The target is an ANTAR domain-containing protein from Nocardiaceae, and the sequence used may represent just one of its domains. Its site is mostly helical, with nonpolar patches and exposed glycines set among charged side chains.

Target sequence: MTSRGPASRTDLDIATGVLVGVRGGSVAQAVEDLLATARDNRVSLFELSRTVITIAEGRDGGEPETRRVALARWGTALATEEELIGS

Starting minibinder, 68 residues: PSAIEKRVEELAKEYLKVREKILASLAKEAKENPDAWWIGGGLKGESDKKKNLKLFKRYAYKFLERRA

The predicted pose of the binder on its target:
Amino acid sequence: MTSRGPASRTDLDIATGVLVGVRGGSVAQAVEDLLATARDNRVSLFELSRTVITIAEGRDGGEPETRRVALARWGTALATEEELIGS
Amino acid sequence: PSAIEKRVEELAKEYLKVREKILASLAKEAKENPDAWWIGGGLKGESDKKKNLKLFKRYAYKFLERRA
Repeated sequence: MTSRGPASRTDLDIATGVLVGVRGGSVAQAVEDLLATARDNRVSLFELSRTVITIAEGRDGGEPETRRVALARWGTALATEEELIGS
Repeated sequence: PSAIEKRVEELAKEYLKVREKILASLAKEAKENPDAWWIGGGLKGESDKKKNLKLFKRYAYKFLERRA
């Protein structure tokens, strides 16, 4: 089994949870943001989702282009979470 | 139950409704638009709906808690 294989629907589900948690708002808003970001930047939706999760957990990883896209869109929200962990 | 727990349960209900609509919309886009490569192959992978709901709630709780 390729547990390290391509991102999947699980990654989308988790990333949606991450985004509603860090920014608030509705599930629909979070999913819509993920979809538009993937489409506009021509990156895989599911890889983008996995990358959001990785960043939110404070881990390095994900494909470099996808990570750059995620940071450009949500980096402030996700970085604020990292800075607040010590509080 | 805490305010965060109540909010997570509300989000879980919305998630169940939104997820079905989004997956159907993505399947339609992938079928109708040959250039929809941004959807990728992950749409058709196996997933456990019950497990995925638990993961959604866990992460929503975690990050709502950190905001508070």

The binder meets the site with two helices and the loop between them. Every structure and outcome here is a prediction, unsupported by any measurement of affinity. Each step modifies the incumbent, the best design so far, and its substitutions are carried forward only if the result is superior. Substitutions and numbered positions refer to the binder, while residues with three-letter names belong to the target unless marked otherwise.

The first step combines E14P and V18S in the first helix with I39L in the loop. The glutamate hydrogen-bonds to the backbone of Val27 and Ala28, the valine rests against both, and the isoleucine grazes Ser44 and Phe46. The variant is inferior by the score. Leucine reaches Leu45, but proline and serine largely lose touch with the target, and both may destabilize the helix.

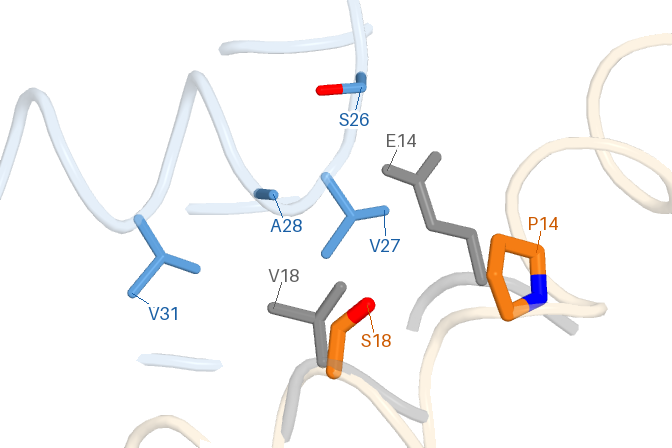
E14P and V18S near Val27 and Ala28, with old side chains gray, new ones orange and target residues blue. Throughout, dashed lines are the polar contacts of just the one model drawn; the description keeps to bonds found in a majority of the models.

E14M, R19Y and L64N replace the same glutamate, an arginine salt-bridged to Asp13, and a second-helix leucine lying on Gly21. By the score, this design is inferior. Tyrosine engages Arg9, but the salt bridge and the glutamate's hydrogen bonds disappear, and asparagine only skims Gly21. Any of these losses could contribute.

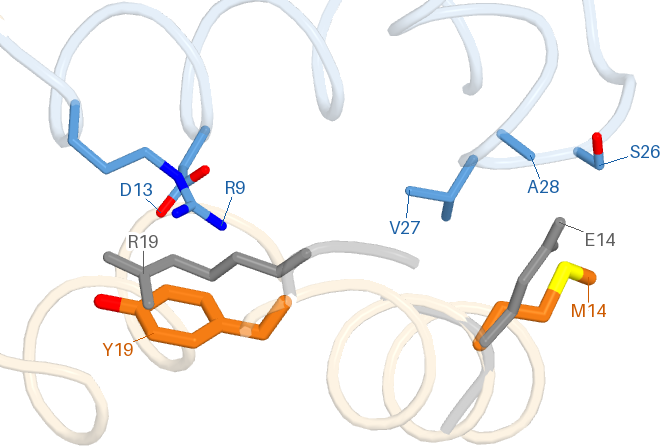
E14M and R19Y with target residues Arg9, Asp13, Ser26 and Val27.

The next step makes G42M and L43M in the loop, where the glycine brushes the target and the leucine contacts Arg9 and Phe46. It adds F56N, at a second-helix ring covering Thr16, Gly17 and Val27. The result is inferior to the incumbent. Position 42 takes over the Phe46 contact, while asparagine bonds to the Asp13 backbone, probably a poor exchange for broad nonpolar packing.

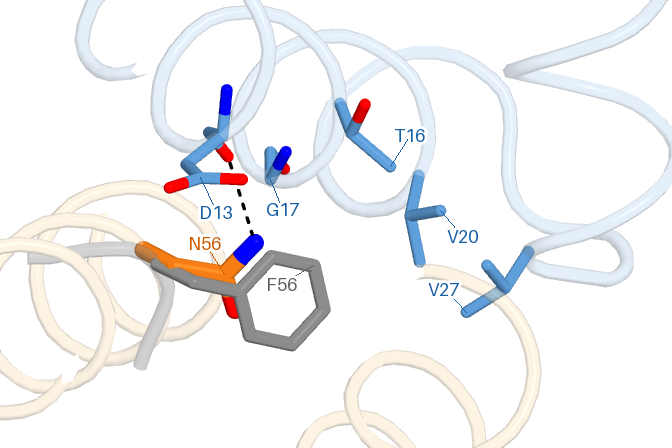
F56N beside target residues Asp13, Thr16, Gly17 and Val27.

E14K and F56D put new charges at two positions touching Val27, and A60I enlarges a second-helix alanine facing Gly17. This combination is far inferior by the score. Isoleucine still meets Gly17, but lysine finds no stable partner and aspartate shifts to Ile14. Burying a carboxylate in place of a phenyl ring is plausibly costly.

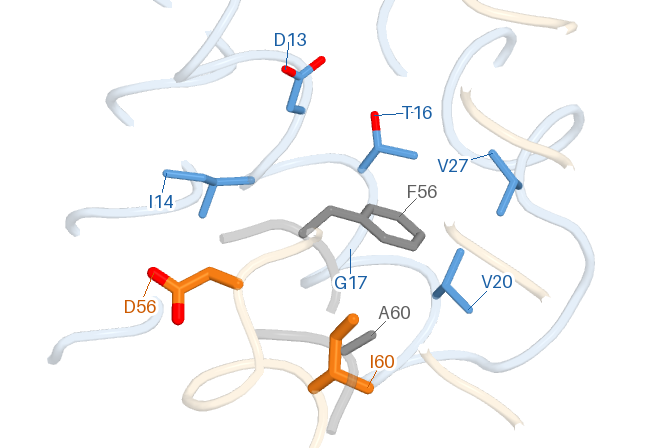
F56D and A60I around Ile14, Thr16 and Gly17 of the target.

Toward the end of the second helix, F63Q replaces a ring touching Val18, Gly21, Val22 and Ala56, and R66A replaces an arginine paired with Glu81. The score is about level, so the incumbent stays. Glutamine keeps the ring's partners except Ala56, and alanine makes no lasting contact, suggesting that neither ring nor salt bridge is essential.

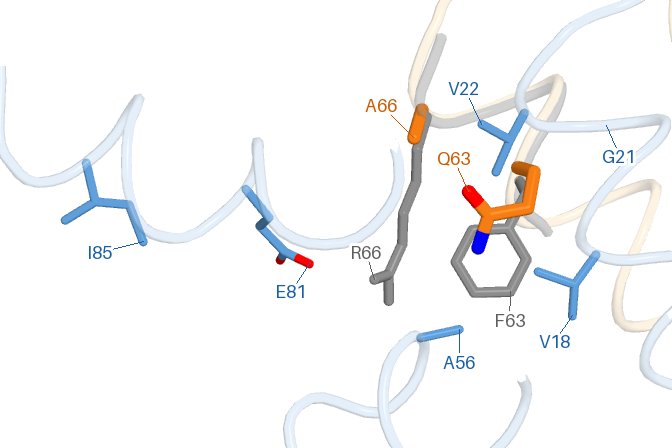
F63Q and R66A with target residues Val18, Gly21, Val22 and Glu81.

I39L, at the loop's light contact with Ser44 and Phe46, is next paired with A60K, opposite Gly17. The pair proves far inferior by the score. The binder cannot be placed reliably, so new contacts are unknown. A long, charged lysine may fit badly where the helices approach closely, although it is not tested alone.

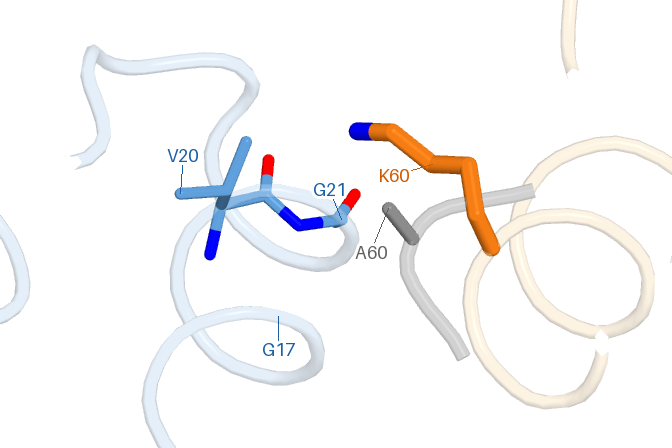
A60K and target residues Gly17, Val20 and Gly21.

G45W changes a loop glycine with a backbone hydrogen bond to Arg9, and N52L changes a second-helix asparagine bonded to Thr10 and Asp13. The design is inferior by the score. Tryptophan scarcely reaches Arg9, and leucine lies against Asp13 without bonding to it, which probably leaves this polar patch less well satisfied.

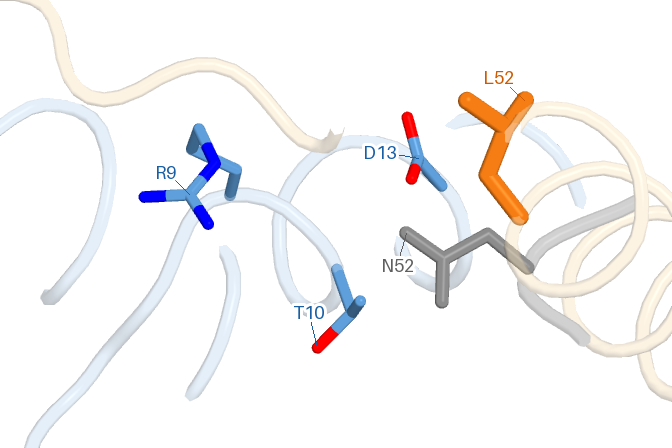
N52L near Arg9, Thr10 and Asp13 of the target.

I22V shortens a first-helix residue touching Val31 and Leu35, while F63Q again replaces the ring over Val18 and Val22. The variant is comparable by the score and is not retained. Valine keeps only Val31 and glutamine preserves most of the ring's contacts, so modest losses seem tolerable here.

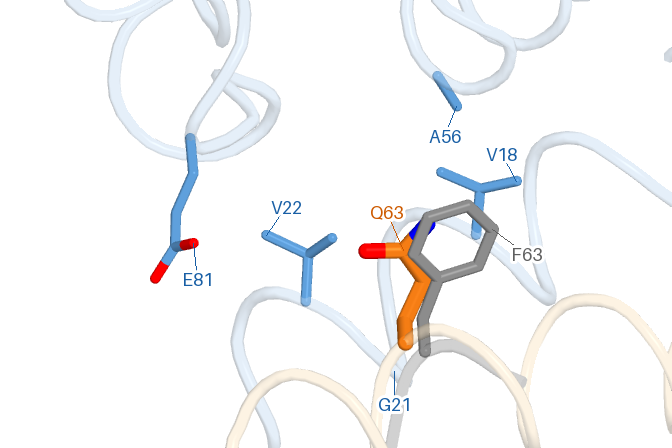
F63Q against target residues Val18, Gly21, Val22 and Ala56.

Y59E replaces a second-helix tyrosine that lies on Ile14 and Val18 and hydrogen-bonds to Glu57, while A60I alters its neighbor over Gly17. By the score, the outcome is inferior. Isoleucine adds Val20, and glutamate keeps the nonpolar partners but loses Glu57. Charge repulsion and crowding between the helices are both possible causes.

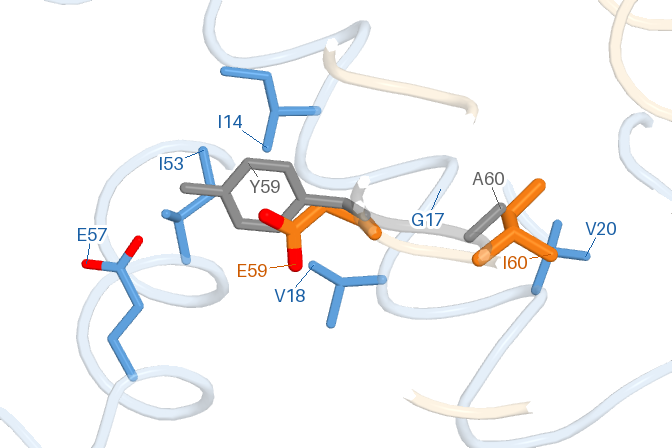
Y59E and A60I with target residues Ile14, Gly17, Val18 and Glu57.

In the first helix, L11Y changes a contact with Val20 and Val27, and I22L one with Val31 and Leu35. The score hardly moves, and the incumbent stands. Tyrosine trades Val27 for a bond to the Gly25 backbone, while the new leucine keeps both partners, apparently an even exchange.

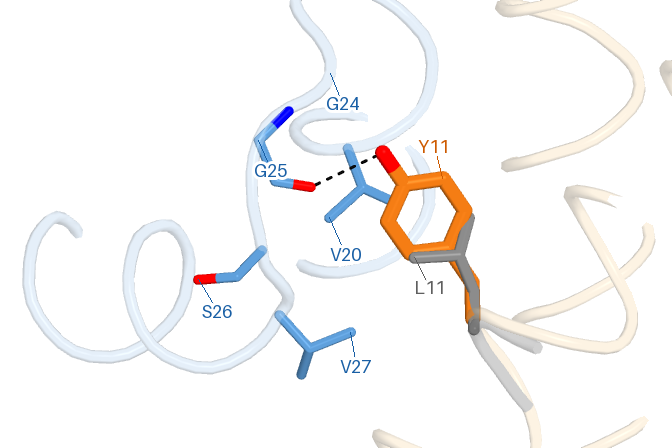
L11Y beside target residues Val20, Gly25 and Val27.

I39W, N52S and R67W alter the isoleucine grazing Phe46, the asparagine bonded to Thr10 and Asp13, and an arginine resting on Val22 near the binder's C-terminus. This variant is inferior by the score. Serine preserves the hydrogen bonds, and neither tryptophan gains a partner. The cost may lie elsewhere, since the binder's Leu26 and Trp38 both lose Leu35.

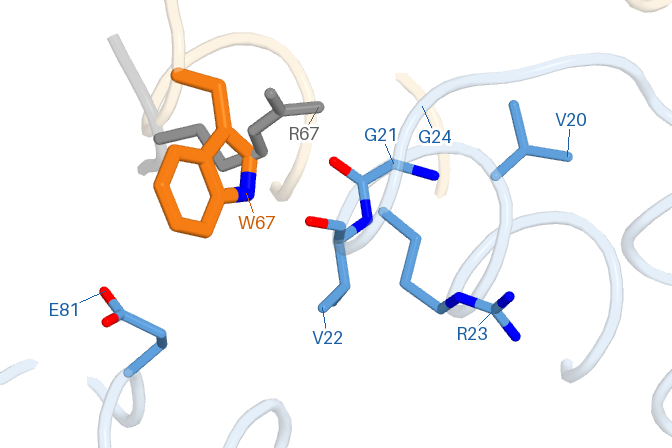
R67W near Gly21, Val22 and Arg23 of the target.

L23F enlarges a first-helix leucine touching Arg9, and F63Q again replaces the ring beside Val18 and Val22. The pair is superior by the score and becomes the incumbent. Phenylalanine reaches Leu12 as well as Arg9, and the binder's Ser47 gains a hydrogen bond to Arg9. Since earlier F63Q variants score about level, this added packing is a plausible explanation, though L23F is never isolated.

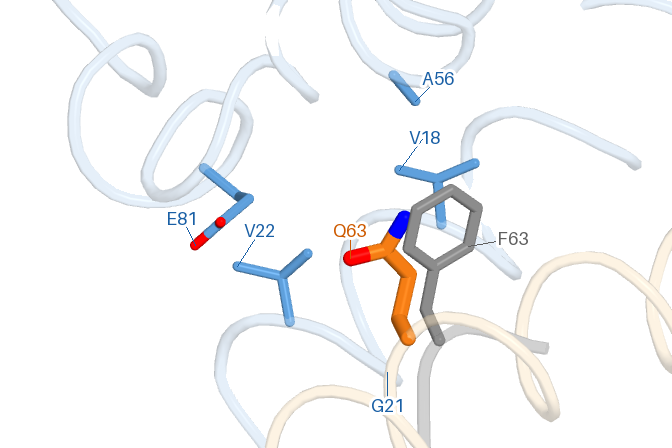
F63Q with Val18, Gly21, Val22 and Ala56 of the target.

On this background, Y15F removes a first-helix hydroxyl bonded to Asp13, L43V shortens the leucine on Phe46, and N52H replaces the asparagine at Thr10 and Asp13. The result is far inferior by the score. Valine and histidine maintain their predecessors' contacts, whereas phenylalanine loses the Asp13 bond and the packing against Thr16 and Val27. That implicates the tyrosine without proving its role.

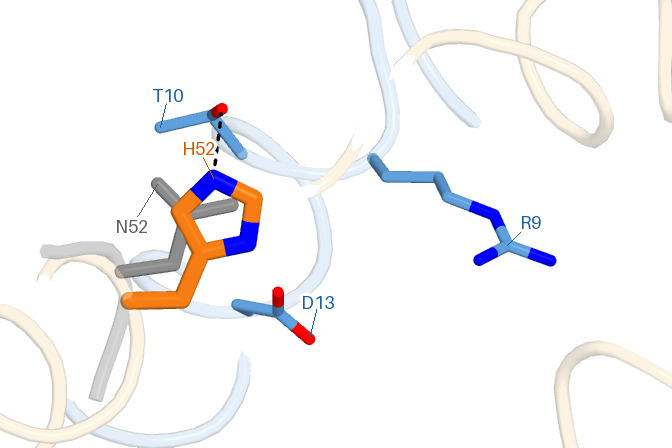
N52H among target residues Arg9, Thr10 and Asp13.

K17P changes a first-helix lysine with no persistent target contact, and S47T changes the loop serine bonded to Arg9. The design is roughly equal by the score and is set aside. Threonine leans on Arg9 without the bond, which may therefore be dispensable. The contacts do not explain why a helical proline is tolerated.

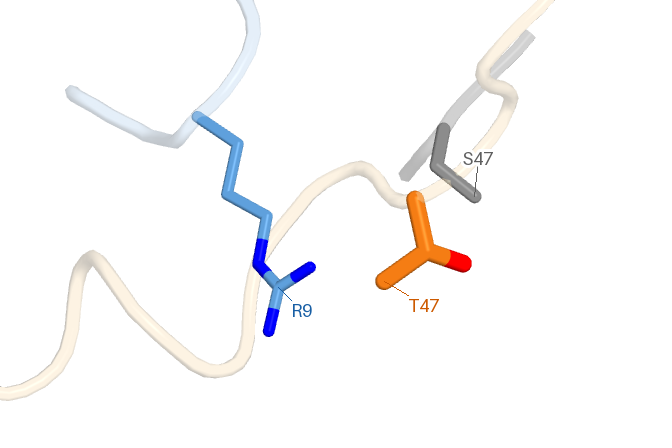
S47T beside the target's Arg9.

E14A, I39P and L43K replace the glutamate bonded to Val27, the isoleucine skimming Ser44 to Phe46, and the leucine contacting Arg9 and Phe46. Together they are inferior to the incumbent. Alanine still touches Val27 and proline remains peripheral, but lysine loses Phe46 and the loop's hydrogen bonds to Arg9 vanish, perhaps partly through repulsion between positive charges.

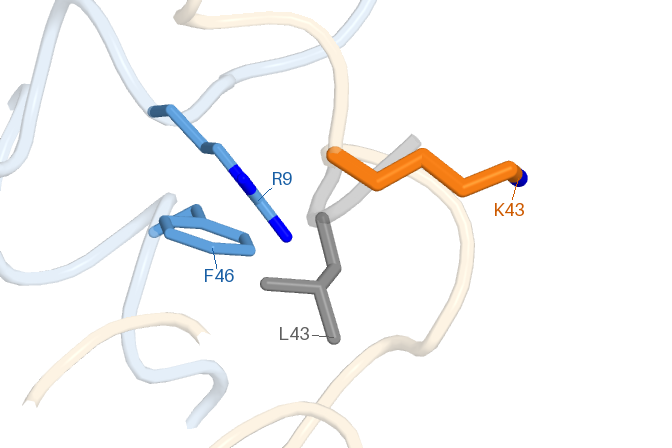
L43K with target residues Arg9 and Phe46.

I22V, at the Val31 contact, is joined by F56M and Y59W, which replace the rings lying over Thr16 and Gly17 and across Ile14, Val18, Ile53 and Glu57. By the score, the variant is far inferior. Valine keeps Val31, methionine exchanges Thr16 for Asp13, and tryptophan packs without bonding to Glu57. Hydrophobic bulk alone seems not to replace the original shapes and hydroxyl.

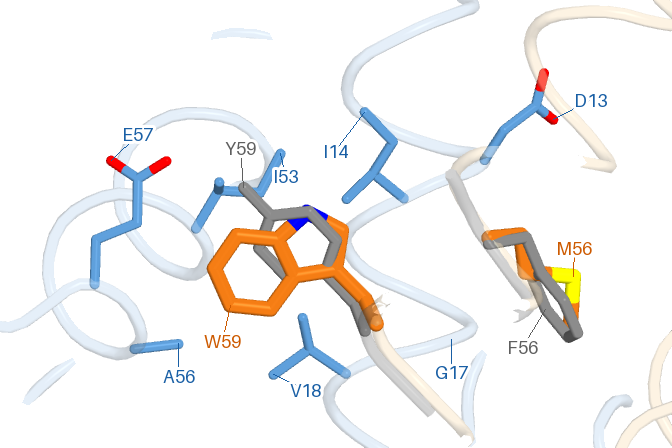
Y59W and F56M near target residues Asp13, Gly17, Val18 and Glu57.

F23L reverts the residue touching Arg9 and Leu12, G45D replaces the glycine bonded to Arg9, and L55K changes a second-helix leucine on Ile14. This design is inferior by the score. The Leu12 contact goes, aspartate only brushes Arg9, and lysine brings a charge near nonpolar Ile14. Each may bear part of the cost.

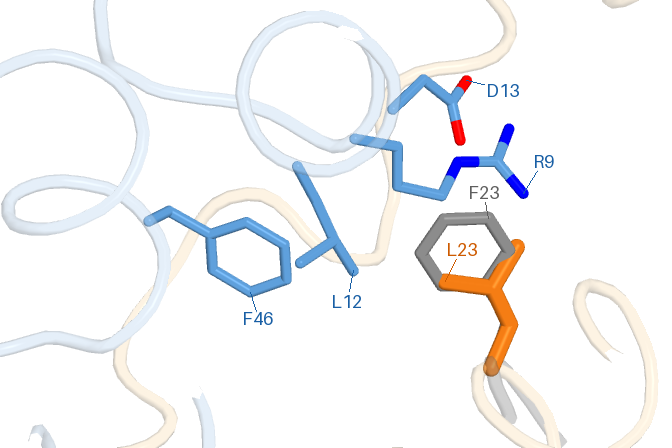
F23L beside Arg9 and Leu12 of the target.

G45E and E46P change the loop glycine bonded to Arg9 and a glutamate grazing Arg9 and Thr10, while L64M replaces the leucine on Gly21. The combination is superior by the score and is adopted. The new glutamate keeps the backbone bond and adds packing against Pro6 and Ser8, and methionine stays on Gly21. Proline hardly meets the target but may stiffen the loop; the contributions cannot be separated.

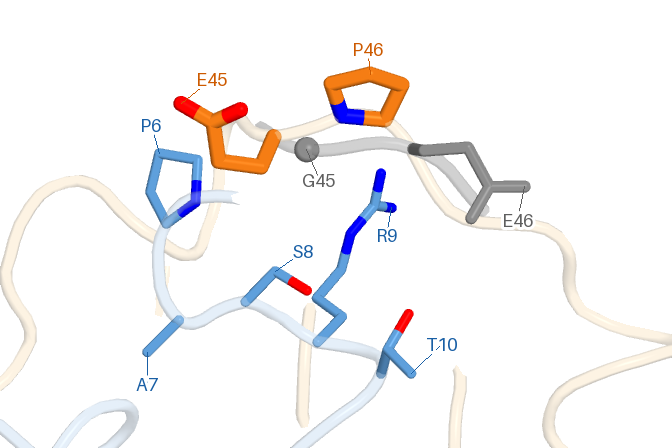
G45E and E46P with target residues Pro6, Ser8, Arg9 and Thr10.

The best design overall thus carries L23F, G45E, E46P, F63Q and L64M. It is superior to the start by the score, and its interface is predicted with confidence.

Final sequence: PSAIEKRVEELAKEYLKVREKIFASLAKEAKENPDAWWIGGGLKEPSDKKKNLKLFKRYAYKQMERRA

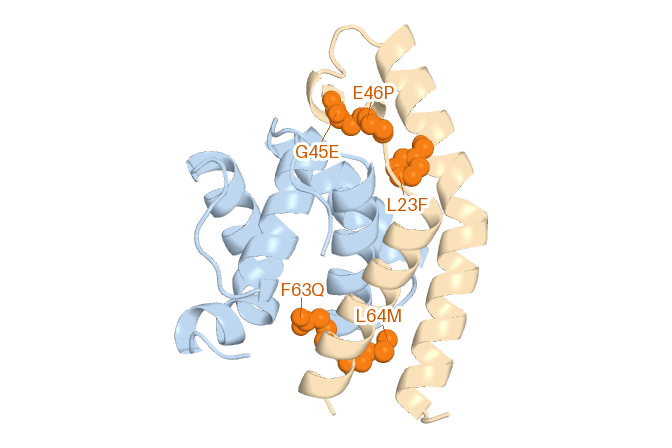
The final complex, with the target pale blue, the binder pale orange and side chains that differ from the start as orange spheres.

The predictions favor a binder that gives the target's Asp13 and Thr10 polar partners, here the binder's Tyr15, Arg19 and Asn52, and covers the surface around Gly17 closely. On the second helix, this means phenylalanine at position 56, a small alanine at 60, leucine at 55 against Ile14, and tyrosine at 59 bonding to Glu57. Nonpolar side chains at positions 11, 22 and 26, with tryptophan at 38, cover Val20, Val27, Val31, Leu35 and Leu45. Around Arg9, the favored arrangement has phenylalanine at position 23 reaching Leu12, and a loop that keeps its backbone bonds through leucine at 43 and glutamate at 45, followed by proline. Positions 11, 22, 63 and 66 appear to allow some variation.

Because the substitutions come in groups, what to avoid is also an inference. The predictions disfavor designs with charges at positions 43, 55, 56, 59 or 60, those that give up hydrogen bonds to Asp13 or Glu57, those that replace the glutamate at position 14, and those that loosen the loop from Arg9.